Side-chain substitutions in a minibinder against an HTH cro/C1-type domain protein

A binder at this site must cover nonpolar side chains on the target's helices and loops while accommodating the acidic and basic groups scattered among them. The target is an HTH cro/C1-type domain-containing protein from Micrococcales, possibly one domain of it, and the binder has three helices and 78 residues. All structures and binding effects here are model predictions, and experiments might show otherwise.

Target sequence: MERQTTAGEVLRRAREARRESLRQAAAQLEVAPSHLSRLERGEKSASKELLWRAARYYDLRPEDVGAQDVPEDIREILRAHPEIVWELRQRYGQ

Starting binder: SEKLKEYASEYLTEEEYRRFERSMERIKKGLIEFKTKKLSPEERRKAEKKLRRKWPYIKDAILYEVIKEGEKERRENQ

Backbone model:
Amino acid sequence: MERQTTAGEVLRRAREARRESLRQAAAQLEVAPSHLSRLERGEKSASKELLWRAARYYDLRPEDVGAQDVPEDIREILRAHPEIVWELRQRYGQ
Amino acid sequence: SEKLKEYASEYLTEEEYRRFERSMERIKKGLIEFKTKKLSPEERRKAEKKLRRKWPYIKDAILYEVIKEGEKERRENQ
């Protein structure tokens, strides 16, 4: 079993690598700085939407920030538009 | 996101990626029309602005699902 890095630790490392303050990063992620601080320290869980915003902002793969579950409104879009995924299946003989 | 686009290039052809983008634009326009139907002009502007701000993140999440499905299909059929 590899050592596990929490989503909060990934967010903190990404922010520090960019040399951003909590205030700067929180503004871009659309959360309060105190909320971001608690998320980074593991005192609160990040919402699915926040994790996807963070993955995009920090330019990380979704799994690197723990953004594996899609928000409900996105799941509804996928359900309503199955052709998005099925267009790829034509390539494999579907 | 640039990282996710690079990831997509490992599993999607350039043509498939262009089709994905066209589909996403079509879906975005349809969602705006559906969600703003029967709203006042001011309510419509606010709802549309909110959706347009969220759209990049929605597109990224959907692209990731497309990548994962392509990855799975390649393994299972090759």
């Amino acid at each position: 079993m590899e050592r596990q890095t929490t989503a909060g630790e990934v967010l903190r490392r990404a922010r520090e690598a960019r040399r951003e303050s909590l205030r700067q990063a929180a503004a871009q992620l659309e959360v309060a700085p105190s909320h971001l601080s608690r998320l980074e320290r593991g005192e609160k869980s990040a919402s699915k939407e926040l994790l996807w915003r963070a993955a995009r902002y920090y330019d990380l793969r979704p799994e690197d920030v723990g953004a594996q579950d899609v928000p409900e409104d996105i799941r509804e879009i996928l359900r309503a538009h199955p052709e998005i995924v099925w267009e790829l299946r034509q390539r494999y003989g579907q | 996101s640039e990282k996710l686009k690079e990831y997509a290039s490992e599993y999607l052809t350039e043509e498939e990626y262009r089709r994905f983008e066209r589909s996403m634009e079509r879906i975005k326009k349809g969602l705006i029309e559906f969600k703003t139907k029967k709203l006042s002009p001011e309510e419509r502007r606010k709802a549309e602005k909110k959706l347009r701000r969220k759209w990049p993140y929605i597109k990224d999440a959907i692209l990731y699902e497309v990548i994962k499905e392509g990855e799975k299909e390649r393994r299972e059929n090759q």

Each mutant is made from, and compared with, the best design so far, called the incumbent. Substituted residues belong to the binder, and their contact partners to the target.

The first mutant changes tyrosine 57 to tryptophan, alanine 61 to serine and glutamate 69 to aspartate, all in helix 3. Tyr57 packs against the target's Arg53 and Arg56, Ala61 against Trp52 and Ile74, and Glu69 against Val85 while pairing with Arg89. The combination is predicted to impair binding severely. No reliable pose emerges, so the cause cannot be located.

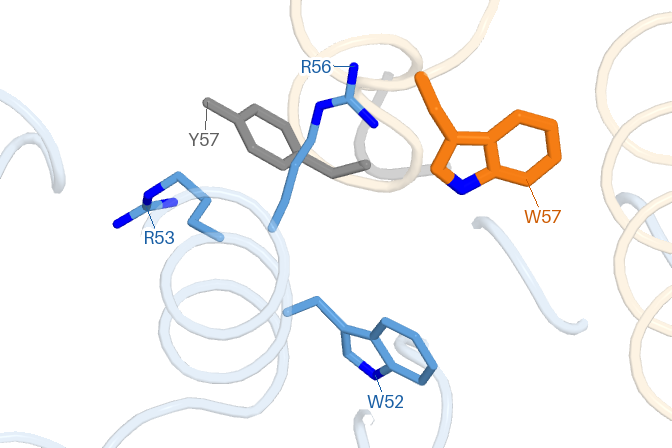
Tyrosine 57 to tryptophan, overlaid on the earlier pose near Trp52, Arg53 and Arg56, with the old side chain gray, the new one orange and target residues blue. Throughout, dashed lines are the polar contacts of just the one model drawn; some don't hold up in repeat predictions, and the text doesn't count them.

Next come tyrosine 7 to tryptophan, serine 23 to tyrosine and tyrosine 64 to isoleucine. Tyr7 touches Arg61, Ser23 has no steady partner, and Tyr64 lies against Trp52, Pro62 and Glu63, hydrogen bonding to the last. This mutant is expected to reduce affinity greatly, and its placement is uncertain. Losing both the ring and the hydroxyl of Tyr64 may contribute.

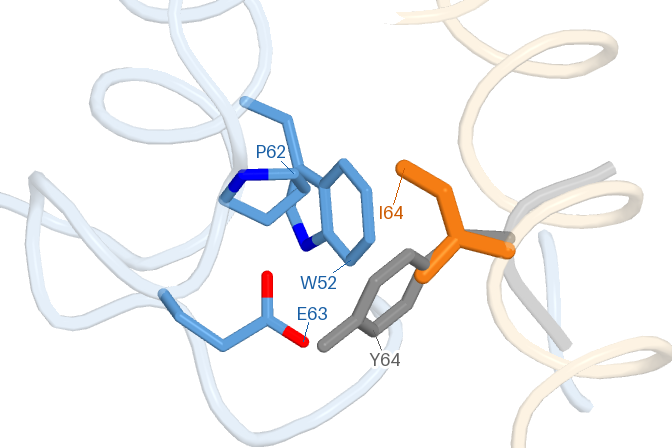
Tyrosine 64 to isoleucine, with the target's Trp52, Pro62 and Glu63.

Glutamate 65 to leucine is made alone, at a helix 3 position resting on Val70 and Leu78. It is predicted to improve binding and is carried forward. Leu65 keeps both contacts and adds Arg75. A hydrocarbon probably suits these nonpolar neighbors better than a carboxylate, which is costly to strip of water.

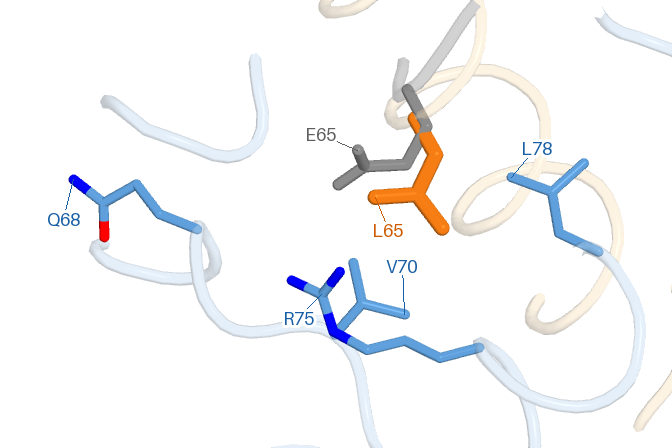
Glutamate 65 to leucine, with the target's Gln68, Val70, Arg75 and Leu78.

Another mutant pairs threonine 13 to glutamate with glutamate 69 to aspartate. Thr13, in a loop, grazes Arg91, while Glu69 meets Val85 and Arg89. The pair is expected to reduce affinity. Glu13 finds no lasting partner and Asp69 scarcely reaches Arg89, suggesting that the shorter acid cannot sustain the salt bridge.

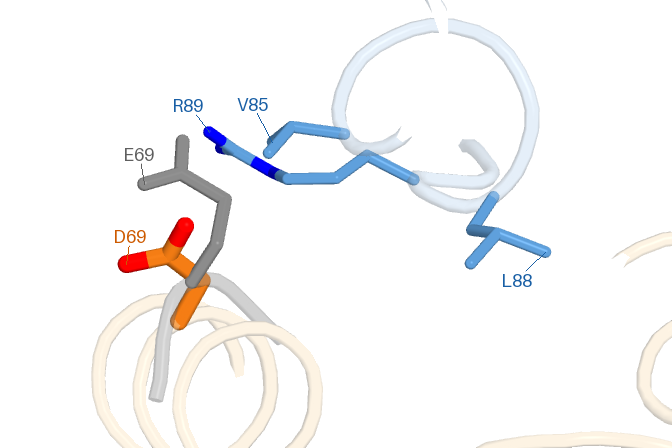
Glutamate 69 to aspartate, with the target's Val85, Leu88 and Arg89.

Lysine 3 to methionine, glutamate 16 to methionine and glutamate 69 to proline follow. Lys3 lies along Asp59, Leu60 and Arg61, and the glutamates pair with Arg91 and Arg89, respectively. Together they are predicted to impair binding. Met3 preserves its contacts, but Met16 only packs against Arg91 and Pro69 loses touch. The missing salt bridges are plausible causes, as is proline's disruption of helix 3.

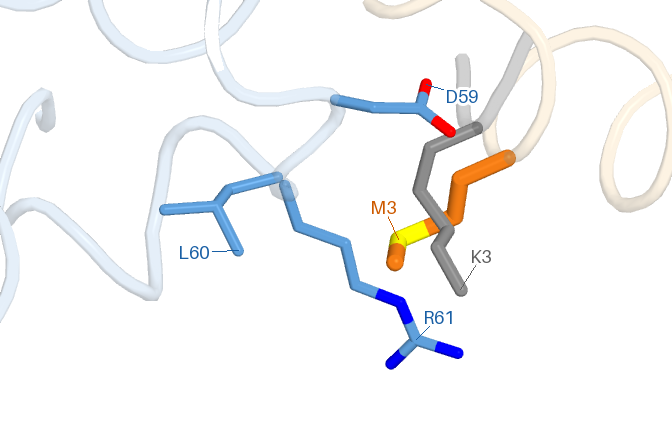
Lysine 3 to methionine, with the target's Asp59, Leu60 and Arg61.

The next mutant combines leucine 31 to tyrosine, tyrosine 57 to leucine and alanine 61 to glycine. In the incumbent, Leu31 brushes Ile77, Tyr57 only skims Trp52, and Ala61 sits against Trp52 and Ile74. The set is expected to enhance affinity, and all three are retained. Tyr31 packs against Ile77 and Leu57 against Trp52, Arg53 and Arg56, while Gly61 makes only light contact. Smaller residues may let helix 3 seat better, although the contributions are not separated here.

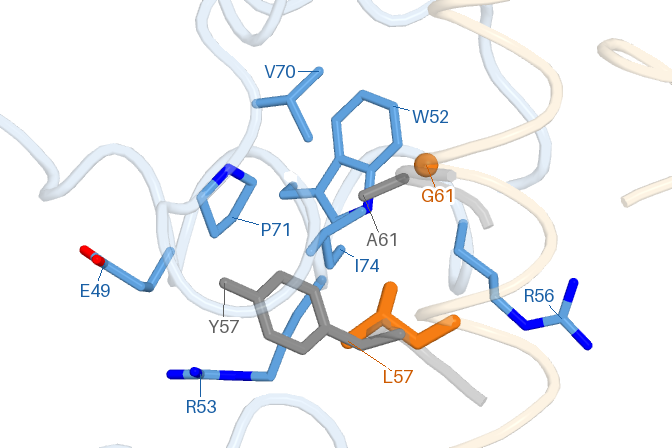
Tyrosine 57 to leucine and alanine 61 to glycine, with the target's Trp52, Arg53, Arg56 and Ile74.

Tyrosine 7 to asparagine, leucine 12 to lysine and glutamate 15 to arginine are then tested together. Tyr7 contacts Arg61, Leu12 contacts Leu88, and Glu15 has no consistent partner. A large reduction in affinity is expected, and no dependable pose is found. Lys12 may be unwelcome beside a nonpolar residue in an arginine-rich stretch of the target.

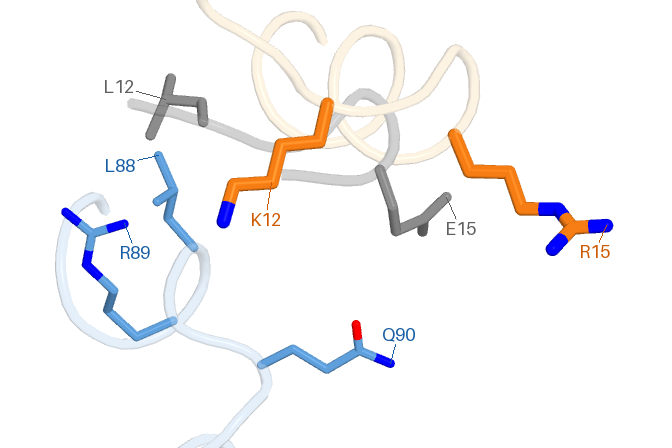
Leucine 12 to lysine and glutamate 15 to arginine, overlaid on the earlier pose near Leu88, Arg89 and Gln90.

Helix 3 next receives isoleucine 58 to tryptophan and glycine 70 to leucine. Ile58 rests on Ile77, and Gly70 lies just within reach of Arg89. This mutant is predicted to improve binding and becomes the incumbent. Trp58 spreads across Glu49, Pro71, Asp73, Ile74 and Ile77, while Leu70 meets Leu88. Both probably bury more surface, and leucine also favors a helix more than glycine does.

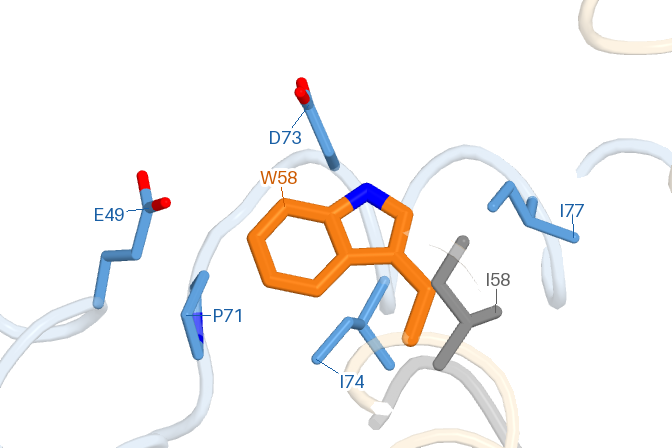
Isoleucine 58 to tryptophan, with the target's Glu49, Pro71, Asp73, Ile74 and Ile77.

A further mutant carries serine 23 to leucine, leucine 57 to tyrosine and glycine 61 to valine. Ser23 grazes Glu87, Leu57 covers Trp52, Arg53 and Arg56, and Gly61 lightly touches Trp52 and Ile74. The changes are predicted to impair binding sharply. Leu23 reaches Glu83 and Ile84, Tyr57 trades Arg56 for Glu49, and Val61 packs against Trp52 and Ile74. Added bulk may displace helix 3, since the binder's Lys54 loses its salt bridge to Glu49.

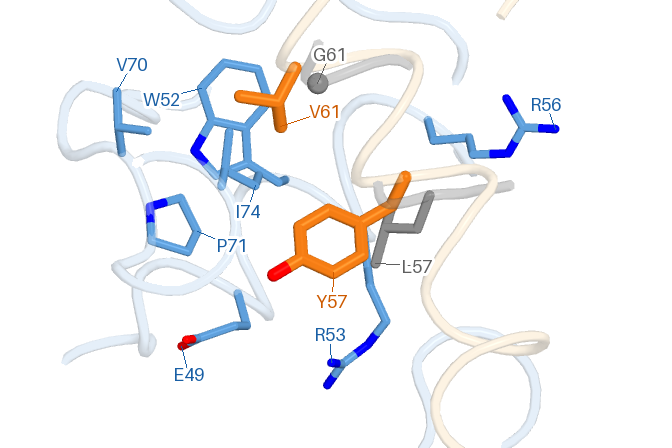
Leucine 57 to tyrosine and glycine 61 to valine, with the target's Glu49, Trp52, Arg53, Arg56 and Ile74.

Serine 23 to threonine accompanies arginine 26 to glutamate and glutamate 69 to alanine. Ser23 skims Glu87, while Arg26 pairs with Glu83 and Glu69 with Arg89. The mutant is expected to reduce affinity substantially, and its pose is unresolved. Neither salt bridge can survive, and Glu26 might repel the target's Glu83.

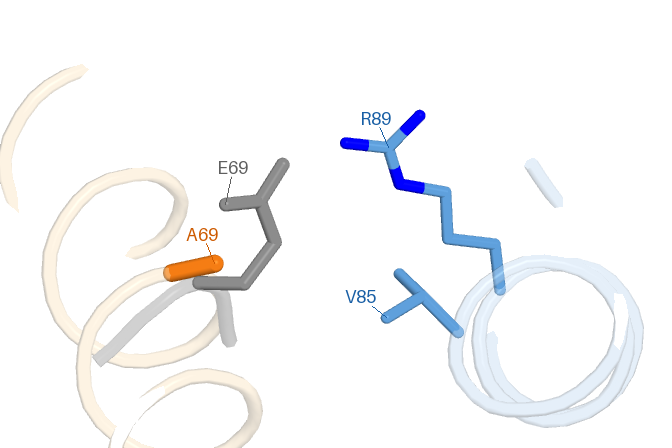
Glutamate 69 to alanine, overlaid on the earlier pose near Val85 and Arg89.

Leucine 57 to tyrosine is now made alone, replacing the residue against Trp52, Arg53 and Arg56. By itself it is predicted to impair binding greatly. Tyr57 exchanges Arg56 for Ile74, and the binder's Trp58 loses Glu49 and Pro71. The ring appears to disturb its neighbor's fit, so leucine is favored, at least beside Trp58.

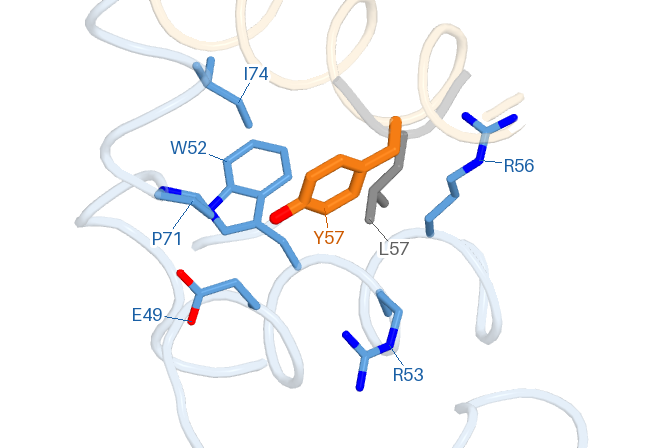
Leucine 57 to tyrosine, with the target's Trp52, Arg53, Arg56, Pro71 and Ile74.

Lysine 3 to histidine is paired with glycine 61 to alanine. Lys3 packs against and hydrogen bonds to Asp59, and Gly61 sits near Trp52 and Ile74. Predicted binding is essentially unchanged, and the incumbent stays. His3 keeps a backbone hydrogen bond to Asp59 and touches Arg61. Ala61 packs against Trp52, but the binder's Trp58 loses Glu49 and Pro71, so gains and losses may cancel.

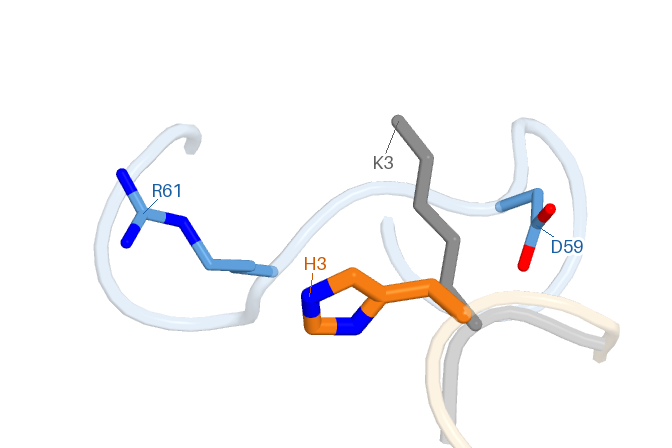
Lysine 3 to histidine, with the target's Asp59 and Arg61.

The following substitutions are glutamate 2 to aspartate, lysine 35 to arginine and lysine 54 to glutamate. Glu2 hydrogen bonds to Asp59 through its backbone, while Lys35 pairs with Glu76 and Lys54 with Glu49. This combination is expected to reduce affinity. Both salt bridges disappear, Asp2 lies close to Asp59, and Glu54 approaches Glu30, making repulsion between acids a likely factor.

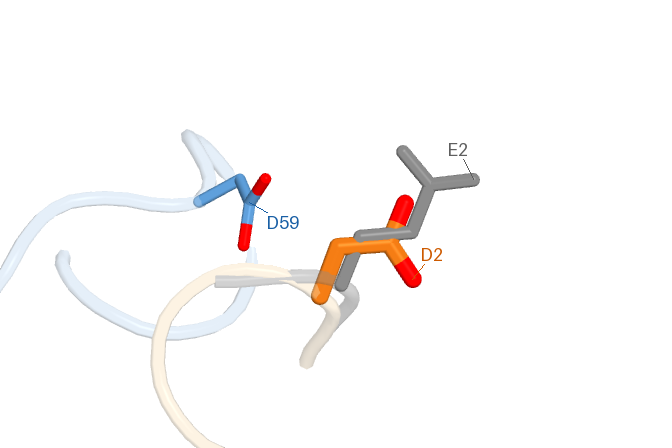
Glutamate 2 to aspartate, with the target's Asp59.

Glutamate 2 to serine, lysine 3 to histidine and glutamate 73 to alanine form another mutant. Glu2 and Lys3 engage Asp59, and Glu73 forms a salt bridge with Arg89. These changes are expected to enhance affinity and are kept. Ser2 and His3 both hydrogen bond to Asp59, and Ala73 still packs against Arg89, which gains the binder's Glu76 as a partner. Removing an acid near Asp59 may help, while the new pairing may offset the lost one.

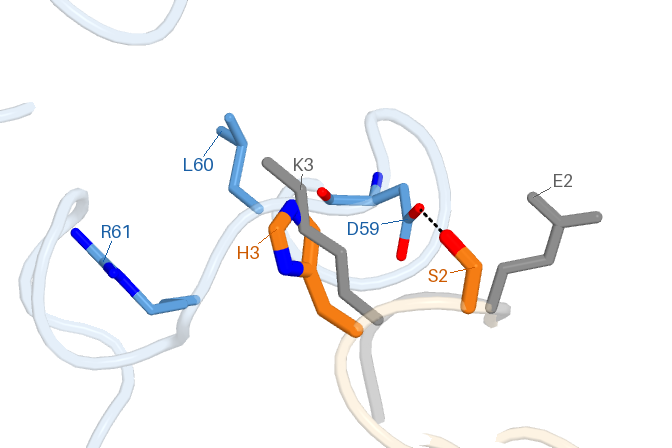
Glutamate 2 to serine and lysine 3 to histidine, with the target's Asp59, Leu60 and Arg61.

Helix 3 is then altered by tyrosine 64 to leucine, leucine 65 to phenylalanine and glutamate 69 to phenylalanine. Tyr64 contacts Trp52, Pro62, Glu63, Gln68 and Val70; Leu65 contacts Val70, Ile74, Arg75 and Leu78; and Glu69 meets Val85 and Arg89. Severe impairment of binding is predicted, with no trustworthy pose. The new rings may crowd the interface, and the bonds to Glu63 and Arg89 cannot form from these positions.

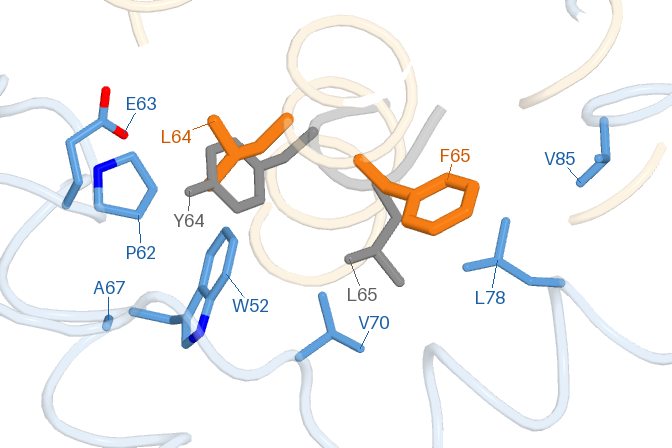
Tyrosine 64 to leucine and leucine 65 to phenylalanine, with the target's Trp52, Pro62, Glu63, Val70 and Leu78.

Phenylalanine 20 to leucine joins tryptophan 58 to phenylalanine and glutamate 76 to lysine. Phe20 rests on Ile84, Trp58 spans Glu49, Pro71, Asp73 and Ile74, and Glu76 pairs with Arg89. The mutant is predicted to impair binding. Leu20 only grazes Ile84, Phe58 gains Ile77 but gives up Glu49 and Pro71, and Lys76 is left unpaired. Thinner packing and the lost salt bridge could both matter.

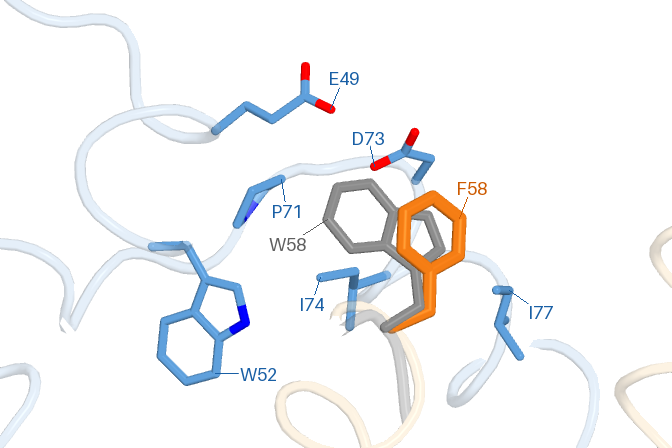
Tryptophan 58 to phenylalanine, with the target's Glu49, Pro71, Asp73, Ile74 and Ile77.

Glutamate 16 to glutamine is combined with arginine 19 to tyrosine and arginine 74 to methionine. Glu16 touches Leu88 and pairs with Arg91, Arg19 brushes Glu87, and Arg74 packs against and hydrogen bonds to Tyr92. A steep reduction in affinity is expected. The mutant cannot be placed reliably, though lost polar bonds to Arg91 and Tyr92 are possible reasons.

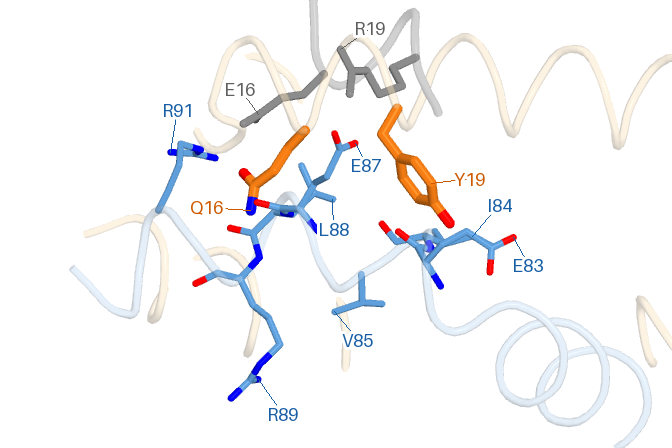
Glutamate 16 to glutamine and arginine 19 to tyrosine, overlaid on the earlier pose near Glu87, Leu88 and Arg91.

Another mutant makes arginine 26 to tyrosine, lysine 54 to isoleucine and isoleucine 62 to tyrosine. Arg26 skims Glu83, Lys54 pairs with Glu49, and Ile62 rests on Ile77. These are predicted to impair binding heavily. Tyr26 has no stable contact, Ile54 merely packs against Glu49, and Tyr62 adds packing and a hydrogen bond to Leu78. The lost salt bridge and a new approach between Arg53 of each chain may contribute, but the contacts do not fully explain so large an effect.

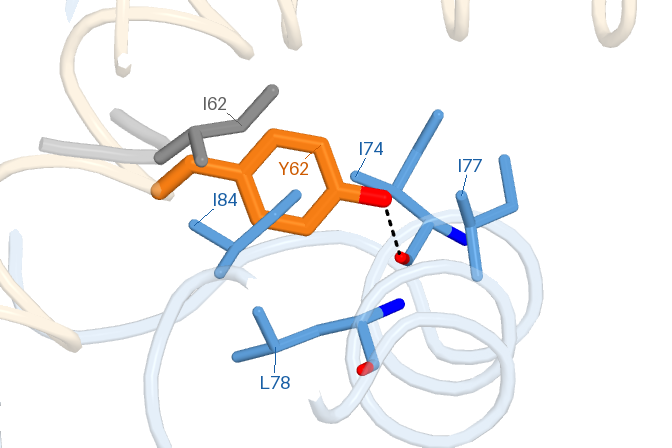
Isoleucine 62 to tyrosine, with the target's Ile74, Ile77, Leu78 and Ile84.

The best design overall is the mutant that introduced Ser2, His3 and Ala73, and it inherits Tyr31, Leu57, Trp58, Gly61, Leu65 and Leu70. It is expected to enhance affinity greatly relative to the start, and its interface is predicted with confidence.

Final binder: SSHLKEYASEYLTEEEYRRFERSMERIKKGYIEFKTKKLSPEERRKAEKKLRRKWPLWKDGILYLVIKELEKARRENQ

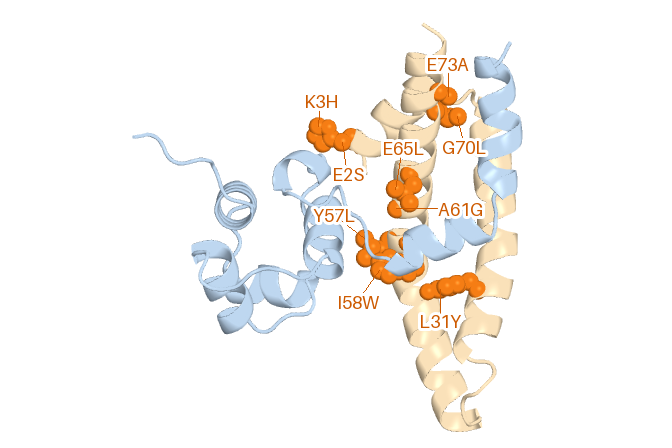
The final complex, with the target pale blue, the binder pale orange and side chains that differ from the start as orange spheres.

The predictions favor a largely nonpolar face on binder helix 3. The clearest preferences, each tested alone, are leucine over glutamate at 65, against the target's Val70 and Leu78, and leucine over tyrosine at 57, against Trp52. Grouped substitutions also support a broad tryptophan at 58 over Pro71 and Ile74, glycine or alanine at 61, tyrosine at 64 reaching Glu63, and leucine at 70 against Leu88. The binder's Tyr31 and Ile62 cover Ile77, and its Phe20 covers Ile84.

Around this core, the predictions favor glutamates at binder positions 16, 69 and 76 facing the target's Arg91 and Arg89, lysine at 54 facing Glu49, and a neutral hydrogen-bonding residue at 2 beside Asp59. Every mutant that replaces Glu69 or Tyr64 is predicted to bind less well, although neither is changed alone. The features to avoid are aromatic bulk at 57, extra bulk beyond alanine at 61, a shortened or missing acid at 69, and acids placed beside the target's own.